User: The target is the HTH-type transcriptional regulator SarZ from Succinivibrionaceae.

Target sequence: MEYKENHDYSCNKDITKIKQFNIRIFNQLLNEIGCTDFTCEQSFILQALWRKNELTCIEIANETGLAPNTVTVLLNNLSKNGMIERKANPKDRRQVIVRITEKGLNAKKDFDKVLSRIINIGFKDFTETEYEQFQKSLEKLCLSYENYFNSSLKEKIC

Starting minibinder: GPWDEIVDAAEAGDEHAWAYLQQLEIEGLLPSEDEYEDLVEAWREYGQIDDPAASLQAFMAFARRRAGRQ

Predicted structure:
Amino acid sequence: MEYKENHDYSCNKDITKIKQFNIRIFNQLLNEIGCTDFTCEQSFILQALWRKNELTCIEIANETGLAPNTVTVLLNNLSKNGMIERKANPKDRRQVIVRITEKGLNAKKDFDKVLSRIINIGFKDFTETEYEQFQKSLEKLCLSYENYFNSSLKEKIC
Amino acid sequence: GPWDEIVDAAEAGDEHAWAYLQQLEIEGLLPSEDEYEDLVEAWREYGQIDDPAASLQAFMAFARRRAGRQ
């Protein structure tokens, strides 16, 4: 689909609002259950580590899509809160290995409670067919922007 | 070697050192074997900047120039 003058493209603004409210609501729900161990943004890193308990920094960046300085800040905060540990890879001291702690593993139960609630808030009026179609369309859009961004970085590197 | 100075500082709790190691790895700017002395000197210099964001920005600008990126 190509750009059409006078076509309704309000979905572009809605993407920003959805991100902003999703983060705010998630943090609000964490507070309601008394969870102070992590925030919504920190959970993007924890989700990668719940799948694989030990990852390099580049693996975390690739799995989360977060900018380098964002990954650095979130890892620092997670480390200070005892959720992760960092160590130089003994086989290659140029790499940083990030390992989830027992405290970080135990936090998944609070994440799952909040995730269940935010999904019910957001999709309560969706049919399953509507949700599946929305998810497919969103994944296609996500991939288009990610591919363009990565290609533009390669063009700026001689 | 001189690289061990940065790594040892990070493991001792120096958050500037962690930030440098993490950013270099993520941006694909890690030194090749035996070509890291100027990065260590830059770490010593820019680590003196009190503001962590400014320190990291200065170091990463140096690392990108070193790699021939603009």
């Amino acid at each position: 689909m190509e750009y059409k003058e006078n076509h309704d493209y309000s979905c572009n603004k809605d993407i920003t609002k959805i991100k902003q409210f999703n983060i705010r609501i998630f943090n609000q729900l964490l507070n309601e259950i008394g969870c102070t161990d992590f925030t919504c943004e920190q959970s993007f890193i924890l989700q990668a580590l719940w799948r694989k308990n030990e990852l390099t920094c580049i693996e975390i960046a690739n799995e989360t899509g977060l900018a380098p300085n964002t990954v650095t800040v979130l890892l620092n905060n997670l480390s200070k809160n005892g959720m992760i540990e960092r160590k130089a890879n003994p086989k290659d001291r140029r790499q940083v290995i990030v390992r989830i702690t027992e405290k970080g593993l135990n936090a998944k139960k609070d994440f799952d409670k909040v995730l269940s609630r935010i999904i019910n808030i957001g999709f309560k009026d969706f049919t399953e067919t509507e949700y599946e179609q929305f998810q497919k369309s969103l994944e296609k859009l996500c991939l288009s922007y990610e591919n363009y961004f990565n290609s533009s970085l390669k063009e700026k590197i001689c | 070697g001189p690289w061990d100075e940065i790594v040892d500082a990070a493991e001792a709790g120096d958050e500037h050192a962690w930030a440098y190691l993490q950013q270099l790895e993520i941006e694909g700017l890690l030194p090749s074997e035996d070509e890291y002395e100027d990065l260590v000197e830059a770490w010593r210099e820019y680590g003196q900047i009190d503001d962590p964001a400014a320190s990291l920005q200065a170091f990463m600008a140096f690392a990108r120039r070193r790699a021939g990126r603009q």

Expert: Every structure and outcome here is a computed prediction, with no experimental confirmation.

User: Weaker or stronger: the binder with Glu25Ile?

Expert: Weaker, by prediction. The binder's Glu25, on helix 2, hydrogen-bonds to the backbone of target Cys57, Ile58 and Val96. Isoleucine still fits against this site but cannot form those bonds, which probably explains the loss. The starting design remains the incumbent, the best so far.

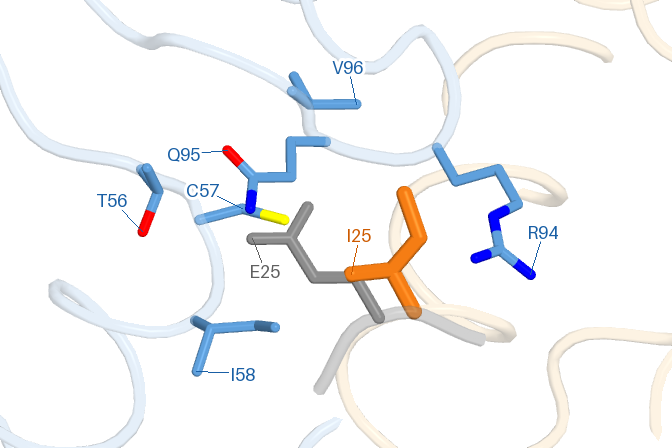
Glu25Ile near target Cys57, Ile58 and Val96, with the old side chain gray, the new one orange and target residues blue. Dashes in these pictures mark polar contacts in a single prediction; a bond that most other predictions lack is treated as absent in the text.

User: Tell me if Pro2Val/Ile6Met compromises binding.

Expert: It doesn't; it is predicted to strengthen it. Neither helix 1 position touches the target steadily, before or after. Binder Gln22 gains contact with target Val96, but the contacts don't really explain the gain or say which replacement matters. This candidate becomes the incumbent.

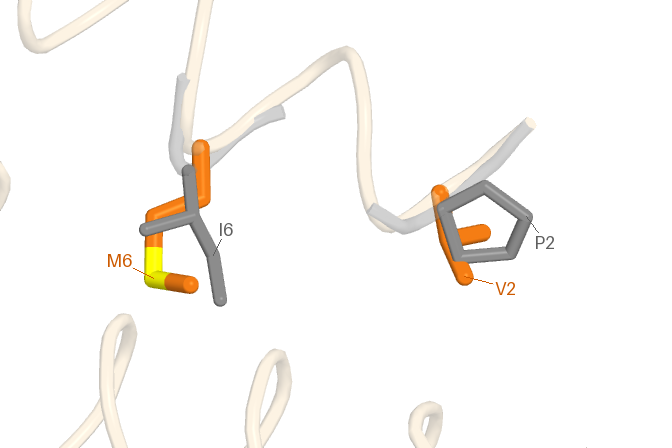
Pro2Val/Ile6Met, with no target residue close enough to draw.

User: Is the Glu25Arg variant worth synthesizing if my goal is tighter binding?

Expert: No, it is predicted to bind far worse, and the complex cannot be modelled with confidence. A long, positive side chain is presumably ill suited to a site where glutamate accepts hydrogen bonds from the target's backbone.

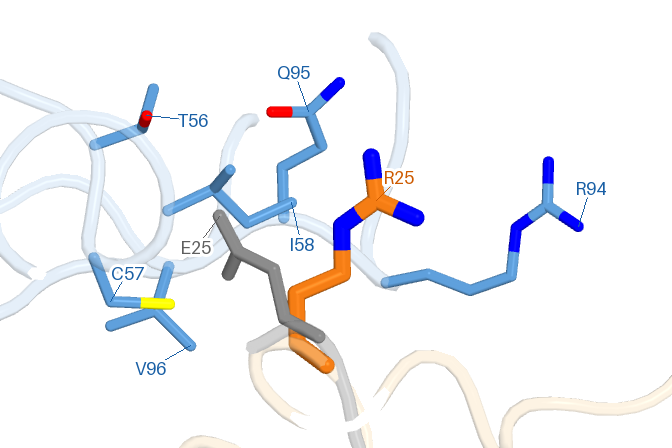
Glu25Arg beside target Cys57, Ile58 and Val96.

User: Classify the effect of Glu11Leu on binding as increased, decreased, or unchanged.

Expert: Decreased, in the prediction. Binder Glu11, on helix 1, hydrogen-bonds to the backbone of Ala88 in a target strand. Leucine only grazes Lys87 and Ala88, apparently too little to repay the lost bond.

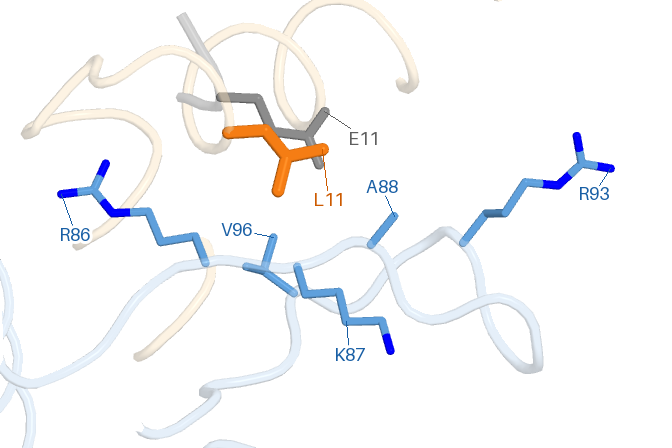
Glu11Leu near target Lys87, Ala88 and Arg93.

User: Does Glu15Gln make the binder weaker or stronger?

Expert: Weaker, as modelled. Binder Glu15, on helix 2, forms a salt bridge with target Arg86. Glutamine has a similar shape and keeps a hydrogen bond to that arginine, so the negative charge seems to be what counts.

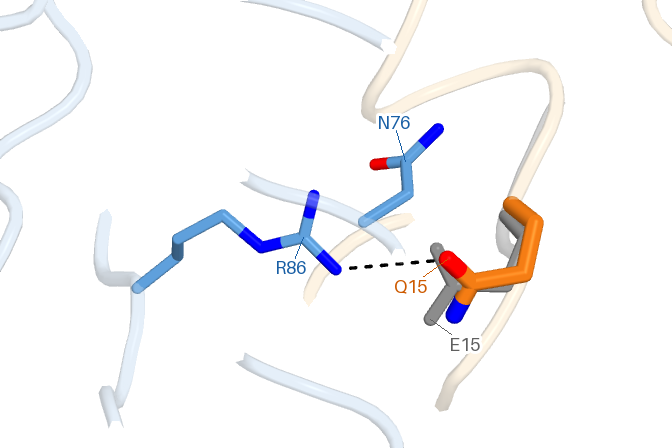
Glu15Gln with target Asn76 and Arg86.

User: Tell me whether Glu25Gln compromises binding.

Expert: Yes, predicted binding is compromised. Glutamine keeps the hydrogen bond to target Val96 but loses those to the backbone of Cys57 and Ile58. Backbone NH groups likely prefer a charged carboxylate, with both oxygens accepting bonds, to a neutral amide.

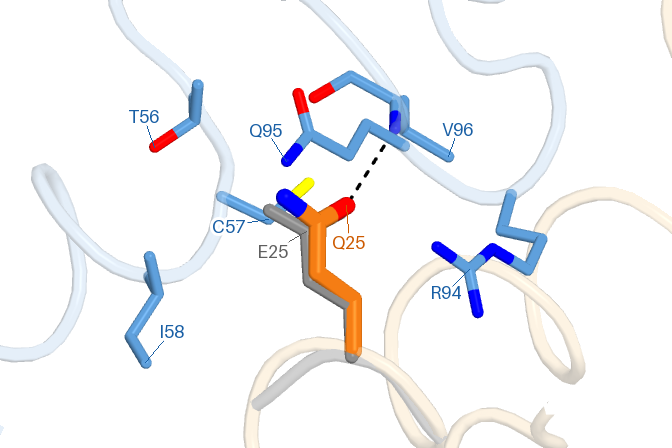
Glu25Gln facing target Cys57, Ile58, Gln95 and Val96.

User: Would Ser32Trp be worth synthesizing for tighter binding?

Expert: Yes, likely worth it, as predicted binding improves. In the binder loop after helix 2, Ser32 hardly reaches target Arg94, whereas tryptophan rests against it, and binder Tyr36 joins in. Aromatic rings pair well with arginine, which may outweigh the loss of binder Trp3's packing and Pro31's backbone hydrogen bond there. This is the new incumbent.

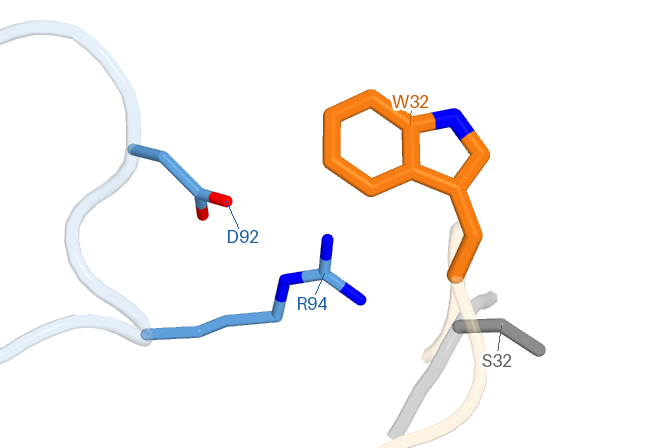
Ser32Trp near target Asp92 and Arg94.

User: Classify Glu25Ala/Leu56Ala: binding increased, decreased, or unchanged?

Expert: Greatly decreased, by prediction. Alanine at 25 makes none of glutamate's hydrogen bonds, and binder Trp32 and Tyr36 come away from target Arg94. Binder Leu56, on helix 4, only brushes target Thr72, and alanine loses even that. Position 25 is the likelier cause, though the two are not separated.

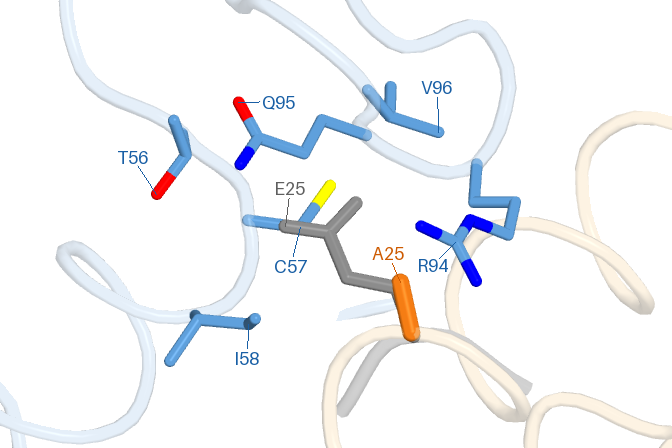
Glu25Ala, one of the pair, beside target Cys57, Ile58 and Arg94.

User: Weaker or stronger with Val7Ile/Ala19Thr?

Expert: Predicted weaker. Binder Ile7 keeps valine's contact with target Arg93 and adds Ala88. Binder Thr19 meets target Thr72 and hydrogen-bonds to Asn76, both of which alanine scarcely reaches. Binder Gln22 loses target Val96, but the mostly richer contacts leave the decline unexplained.

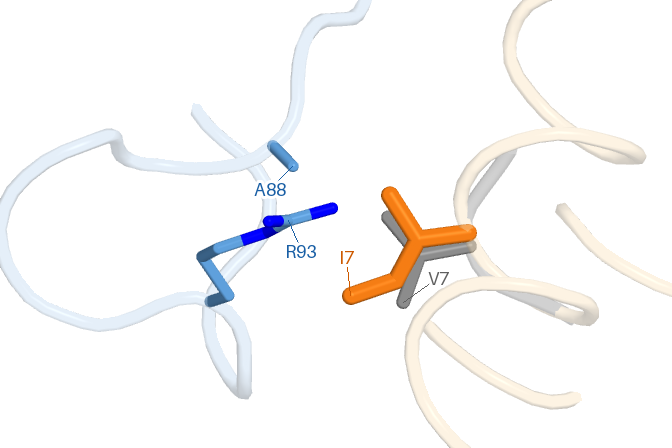
Val7Ile, one of the pair, with target Ala88 and Arg93.

User: Tell me if Glu27Gly compromises binding.

Expert: Yes, it is expected to. Binder Glu27 lies against target Pro68, and glycine has no side chain to do so. Binder Gln22 and Trp32 also lose contact with target Val96 and Arg94, respectively. Glycine's flexibility may additionally loosen the end of helix 2.

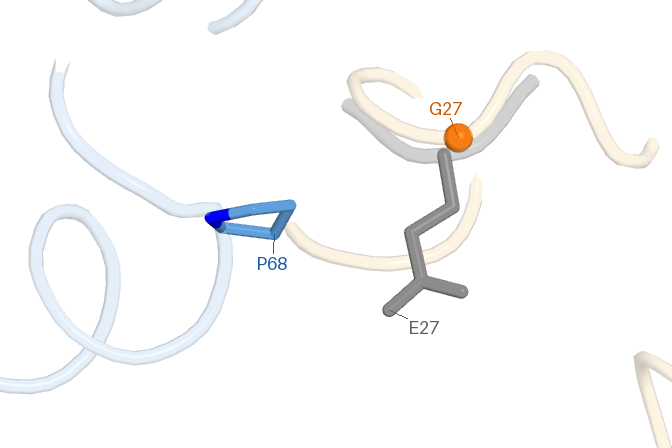
Glu27Gly next to target Pro68.

User: If I want tighter binding, is Glu25Leu/Trp32Glu worth making?

Expert: No, the prediction is much weaker binding. Leucine nestles among target Cys57, Ile58 and Arg94 through Val96, but without glutamate's hydrogen bonds. Binder Glu32 loses tryptophan's contact with Arg94 despite its complementary charge, and binder Glu15 switches from target Arg86 to Lys80. Either replacement could contribute.

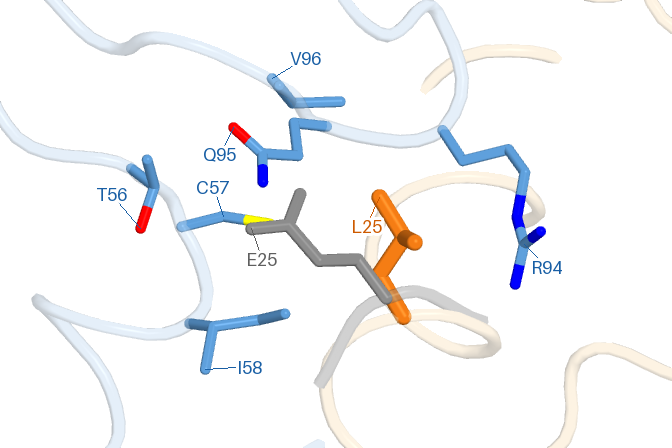
Glu25Leu, one of the pair, among target Cys57, Ile58, Arg94, Gln95 and Val96.

User: Is binding increased, decreased, or unchanged by Trp3Gln/Gln22Ser?

Expert: Sharply decreased, as computed. Binder Trp3 hydrogen-bonds to the backbone of target Arg93, while Gln3 finds no lasting partner. Binder Gln22 touches target Cys57, Leu75 and Val96 and hydrogen-bonds to Arg86, a span serine seems too short for. Binder Glu15's salt bridge goes too, and the blame cannot be divided.

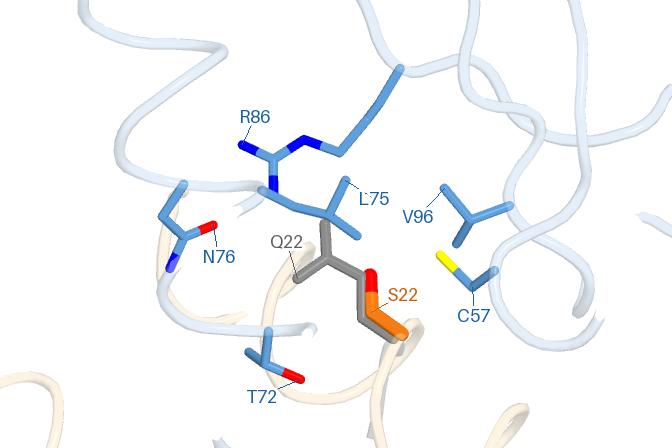
Gln22Ser, one of the pair, near target Cys57, Leu75, Arg86 and Val96.

User: Weaker or stronger: the binder with Trp18Tyr/Gln23His?

Expert: Much weaker by prediction, with no reliable docking arrangement. In the incumbent's helix 2, Trp18 covers target Arg86, Lys87 and Val96, while Gln23 touches Pro68 and Asn69 and hydrogen-bonds to Thr72. Tyrosine may cover less, and histidine may miss that bond, but both ideas are conjecture.

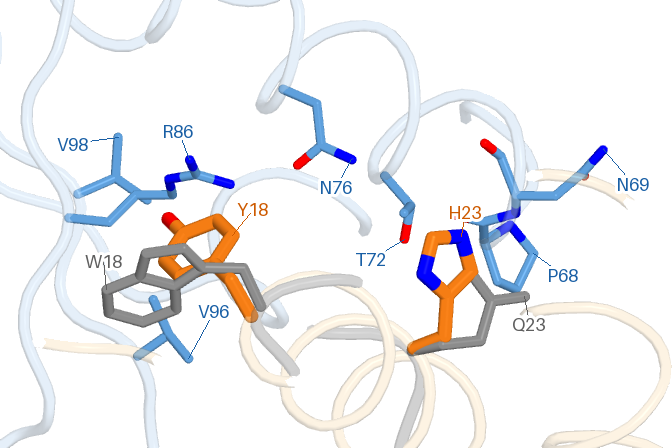
Trp18Tyr/Gln23His laid onto the incumbent's pose, near target Pro68, Thr72, Arg86 and Val96.

User: Does Leu30Met/Trp32Gln compromise binding?

Expert: No, it strengthens predicted binding. Binder Met30 gives up Leu30's backbone hydrogen bond to target Arg94 but lies against both Arg94 and Gln95. Binder Gln32 only skims Arg94, yet binder Trp3 now packs against Arg93 and Arg94, and Pro31 regains its backbone bond. The loop may settle better this way, though neither replacement can be credited alone. This candidate takes over as incumbent.

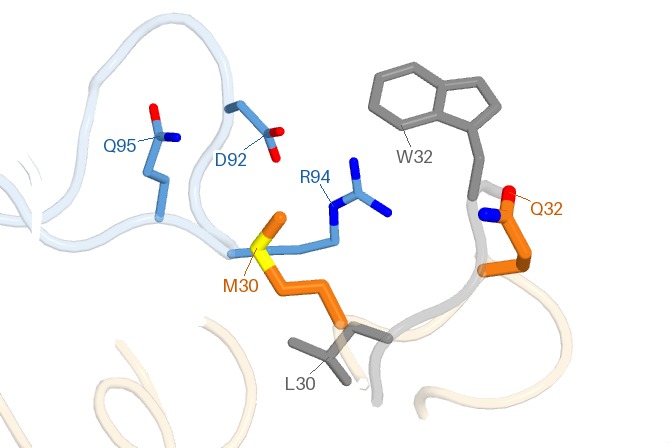
Leu30Met/Trp32Gln beside target Asp92, Arg94 and Gln95.

User: Is Glu11Ile/Met30Trp worth synthesizing for higher affinity?

Expert: No, it is expected to bind far worse. Binder Ile11 touches target Arg86, Lys87, Ala88 and Val96, but forfeits glutamate's bond to Ala88 and salt bridge with Arg93. Binder Trp3 and Asp4 lose Arg93 as well, while Trp30 keeps methionine's partners. The weakened hold on Arg93 is a plausible cause, to which either replacement might contribute.

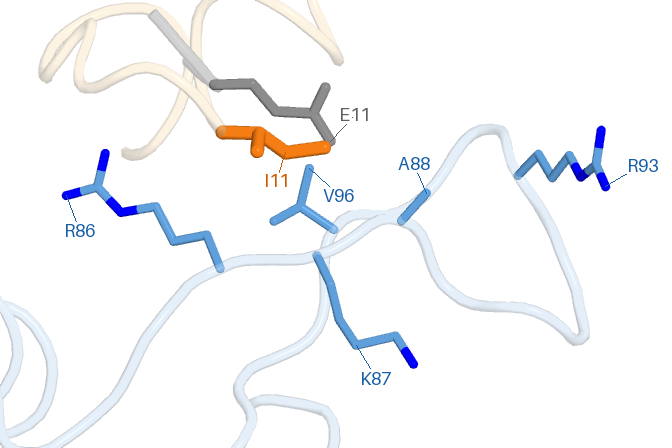
Glu11Ile, one of the pair, near target Arg86, Ala88, Arg93 and Val96.

User: Classify Asp8Gly/Glu25Asp as increasing, decreasing, or not changing binding.

Expert: A large predicted decrease, with no trustworthy pose. Glycine removes the acid that binder Asp8 pairs with target Arg93 and may destabilize helix 1. Aspartate keeps the charge at 25 but, being one carbon shorter, may not reach the target's backbone. Their separate effects are unknown.

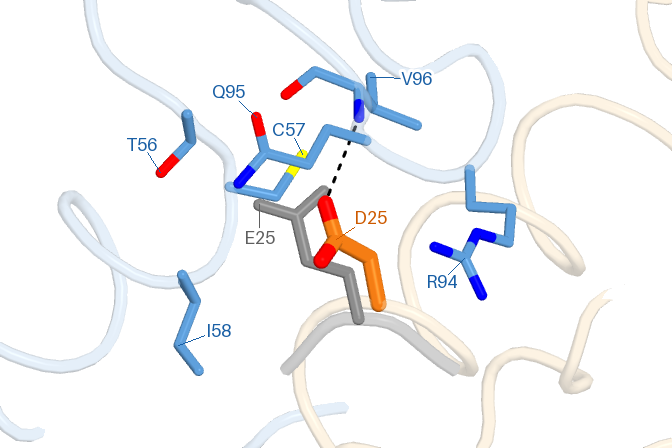
Glu25Asp, one of the pair, near target Cys57, Ile58 and Val96.

User: Weaker or stronger with Glu11Leu/Trp18Asn?

Expert: Far weaker, as modelled. Binder Leu11 trades polar bonds with target Ala88 and Arg93 for packing along the strands. Binder Asn18 hydrogen-bonds to target Arg86 but lacks tryptophan's contact with Lys87 and Val96. Glu11Leu alone costs less on an earlier incumbent, so losing the large ring probably adds to the damage.

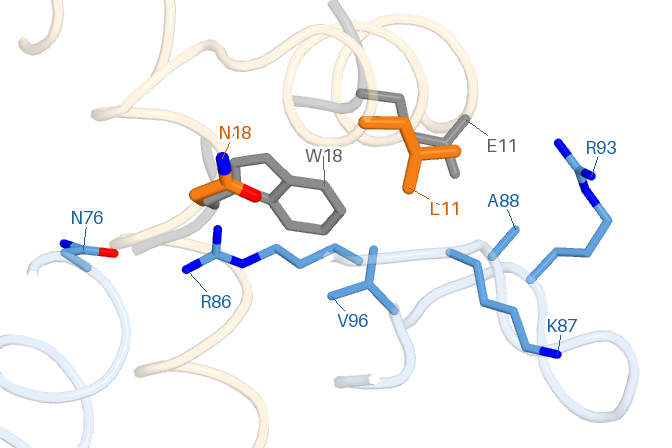
Glu11Leu/Trp18Asn with target Arg86, Lys87, Ala88, Arg93 and Val96.

User: Tell me if Gln23Glu compromises binding.

Expert: No, predicted binding is intact and about the same. Glutamate keeps glutamine's contact with target Pro68 and hydrogen bond to Thr72, perhaps because their shapes match. An added bond to the backbone of Asn69 brings no clear benefit, so the incumbent stays.

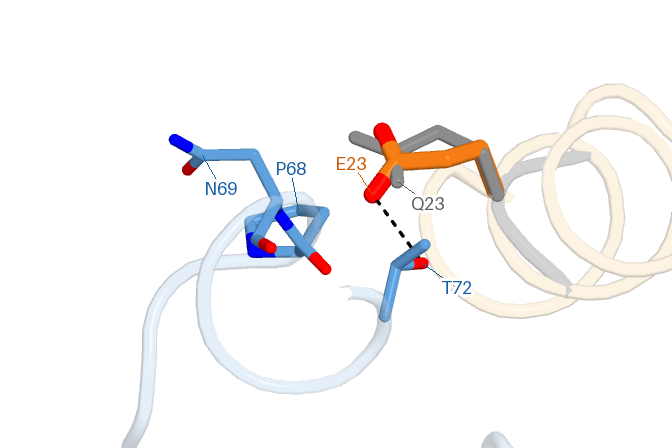
Gln23Glu with target Pro68, Asn69 and Thr72.

User: Which design is best overall?

Expert: The one carrying Pro2Val/Ile6Met/Leu30Met/Ser32Gln. It is predicted to bind far better than the start, with a confidently modelled interface.

Final sequence: GVWDEMVDAAEAGDEHAWAYLQQLEIEGLMPQEDEYEDLVEAWREYGQIDDPAASLQAFMAFARRRAGRQ

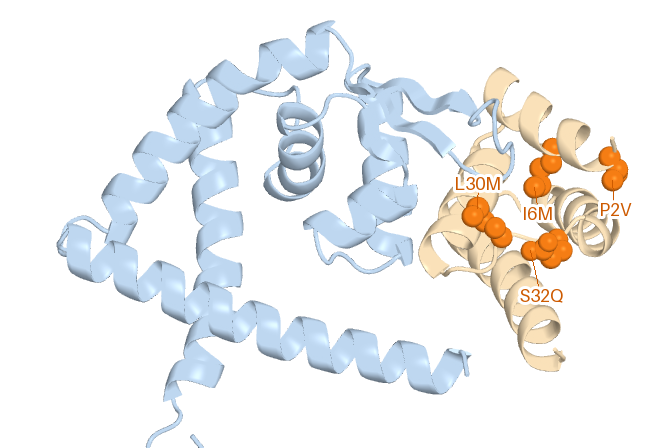
The whole final complex, with the target pale blue, the binder pale orange and side chains that differ from the start as orange spheres.

User: What does this target want from a binder?

Expert: The predictions favor glutamate at binder position 25, bonding to the backbone of target Cys57, Ile58 and Val96; every candidate replacing it fares worse. They also favor acids facing the target's arginines: Glu15 at Arg86, and Glu11, which also bonds to Ala88, at Arg93. Binder Asp4 and Asp8 pair with Arg93 too, though neither is tested alone.

On evidence from paired replacements, they favor keeping the binder's large Trp3 and Trp18 and long Gln22. Binder Ile26, never varied, supplies hydrophobic contact with target Cys57, Ala61, Pro68 and Val71. Position 23 accepts glutamine or glutamate, and Glu27 does better than glycine against Pro68.

The predicted gains come from the periphery: Val2 with Met6, away from the target, and the binder loop beside target Arg94, where Met30 with Gln32 does best. Avoid neutralizing or reversing the key acids, shrinking the anchoring side chains, or trading hydrogen bonds for hydrophobic contact, since touching more of the target does not by itself improve predicted binding.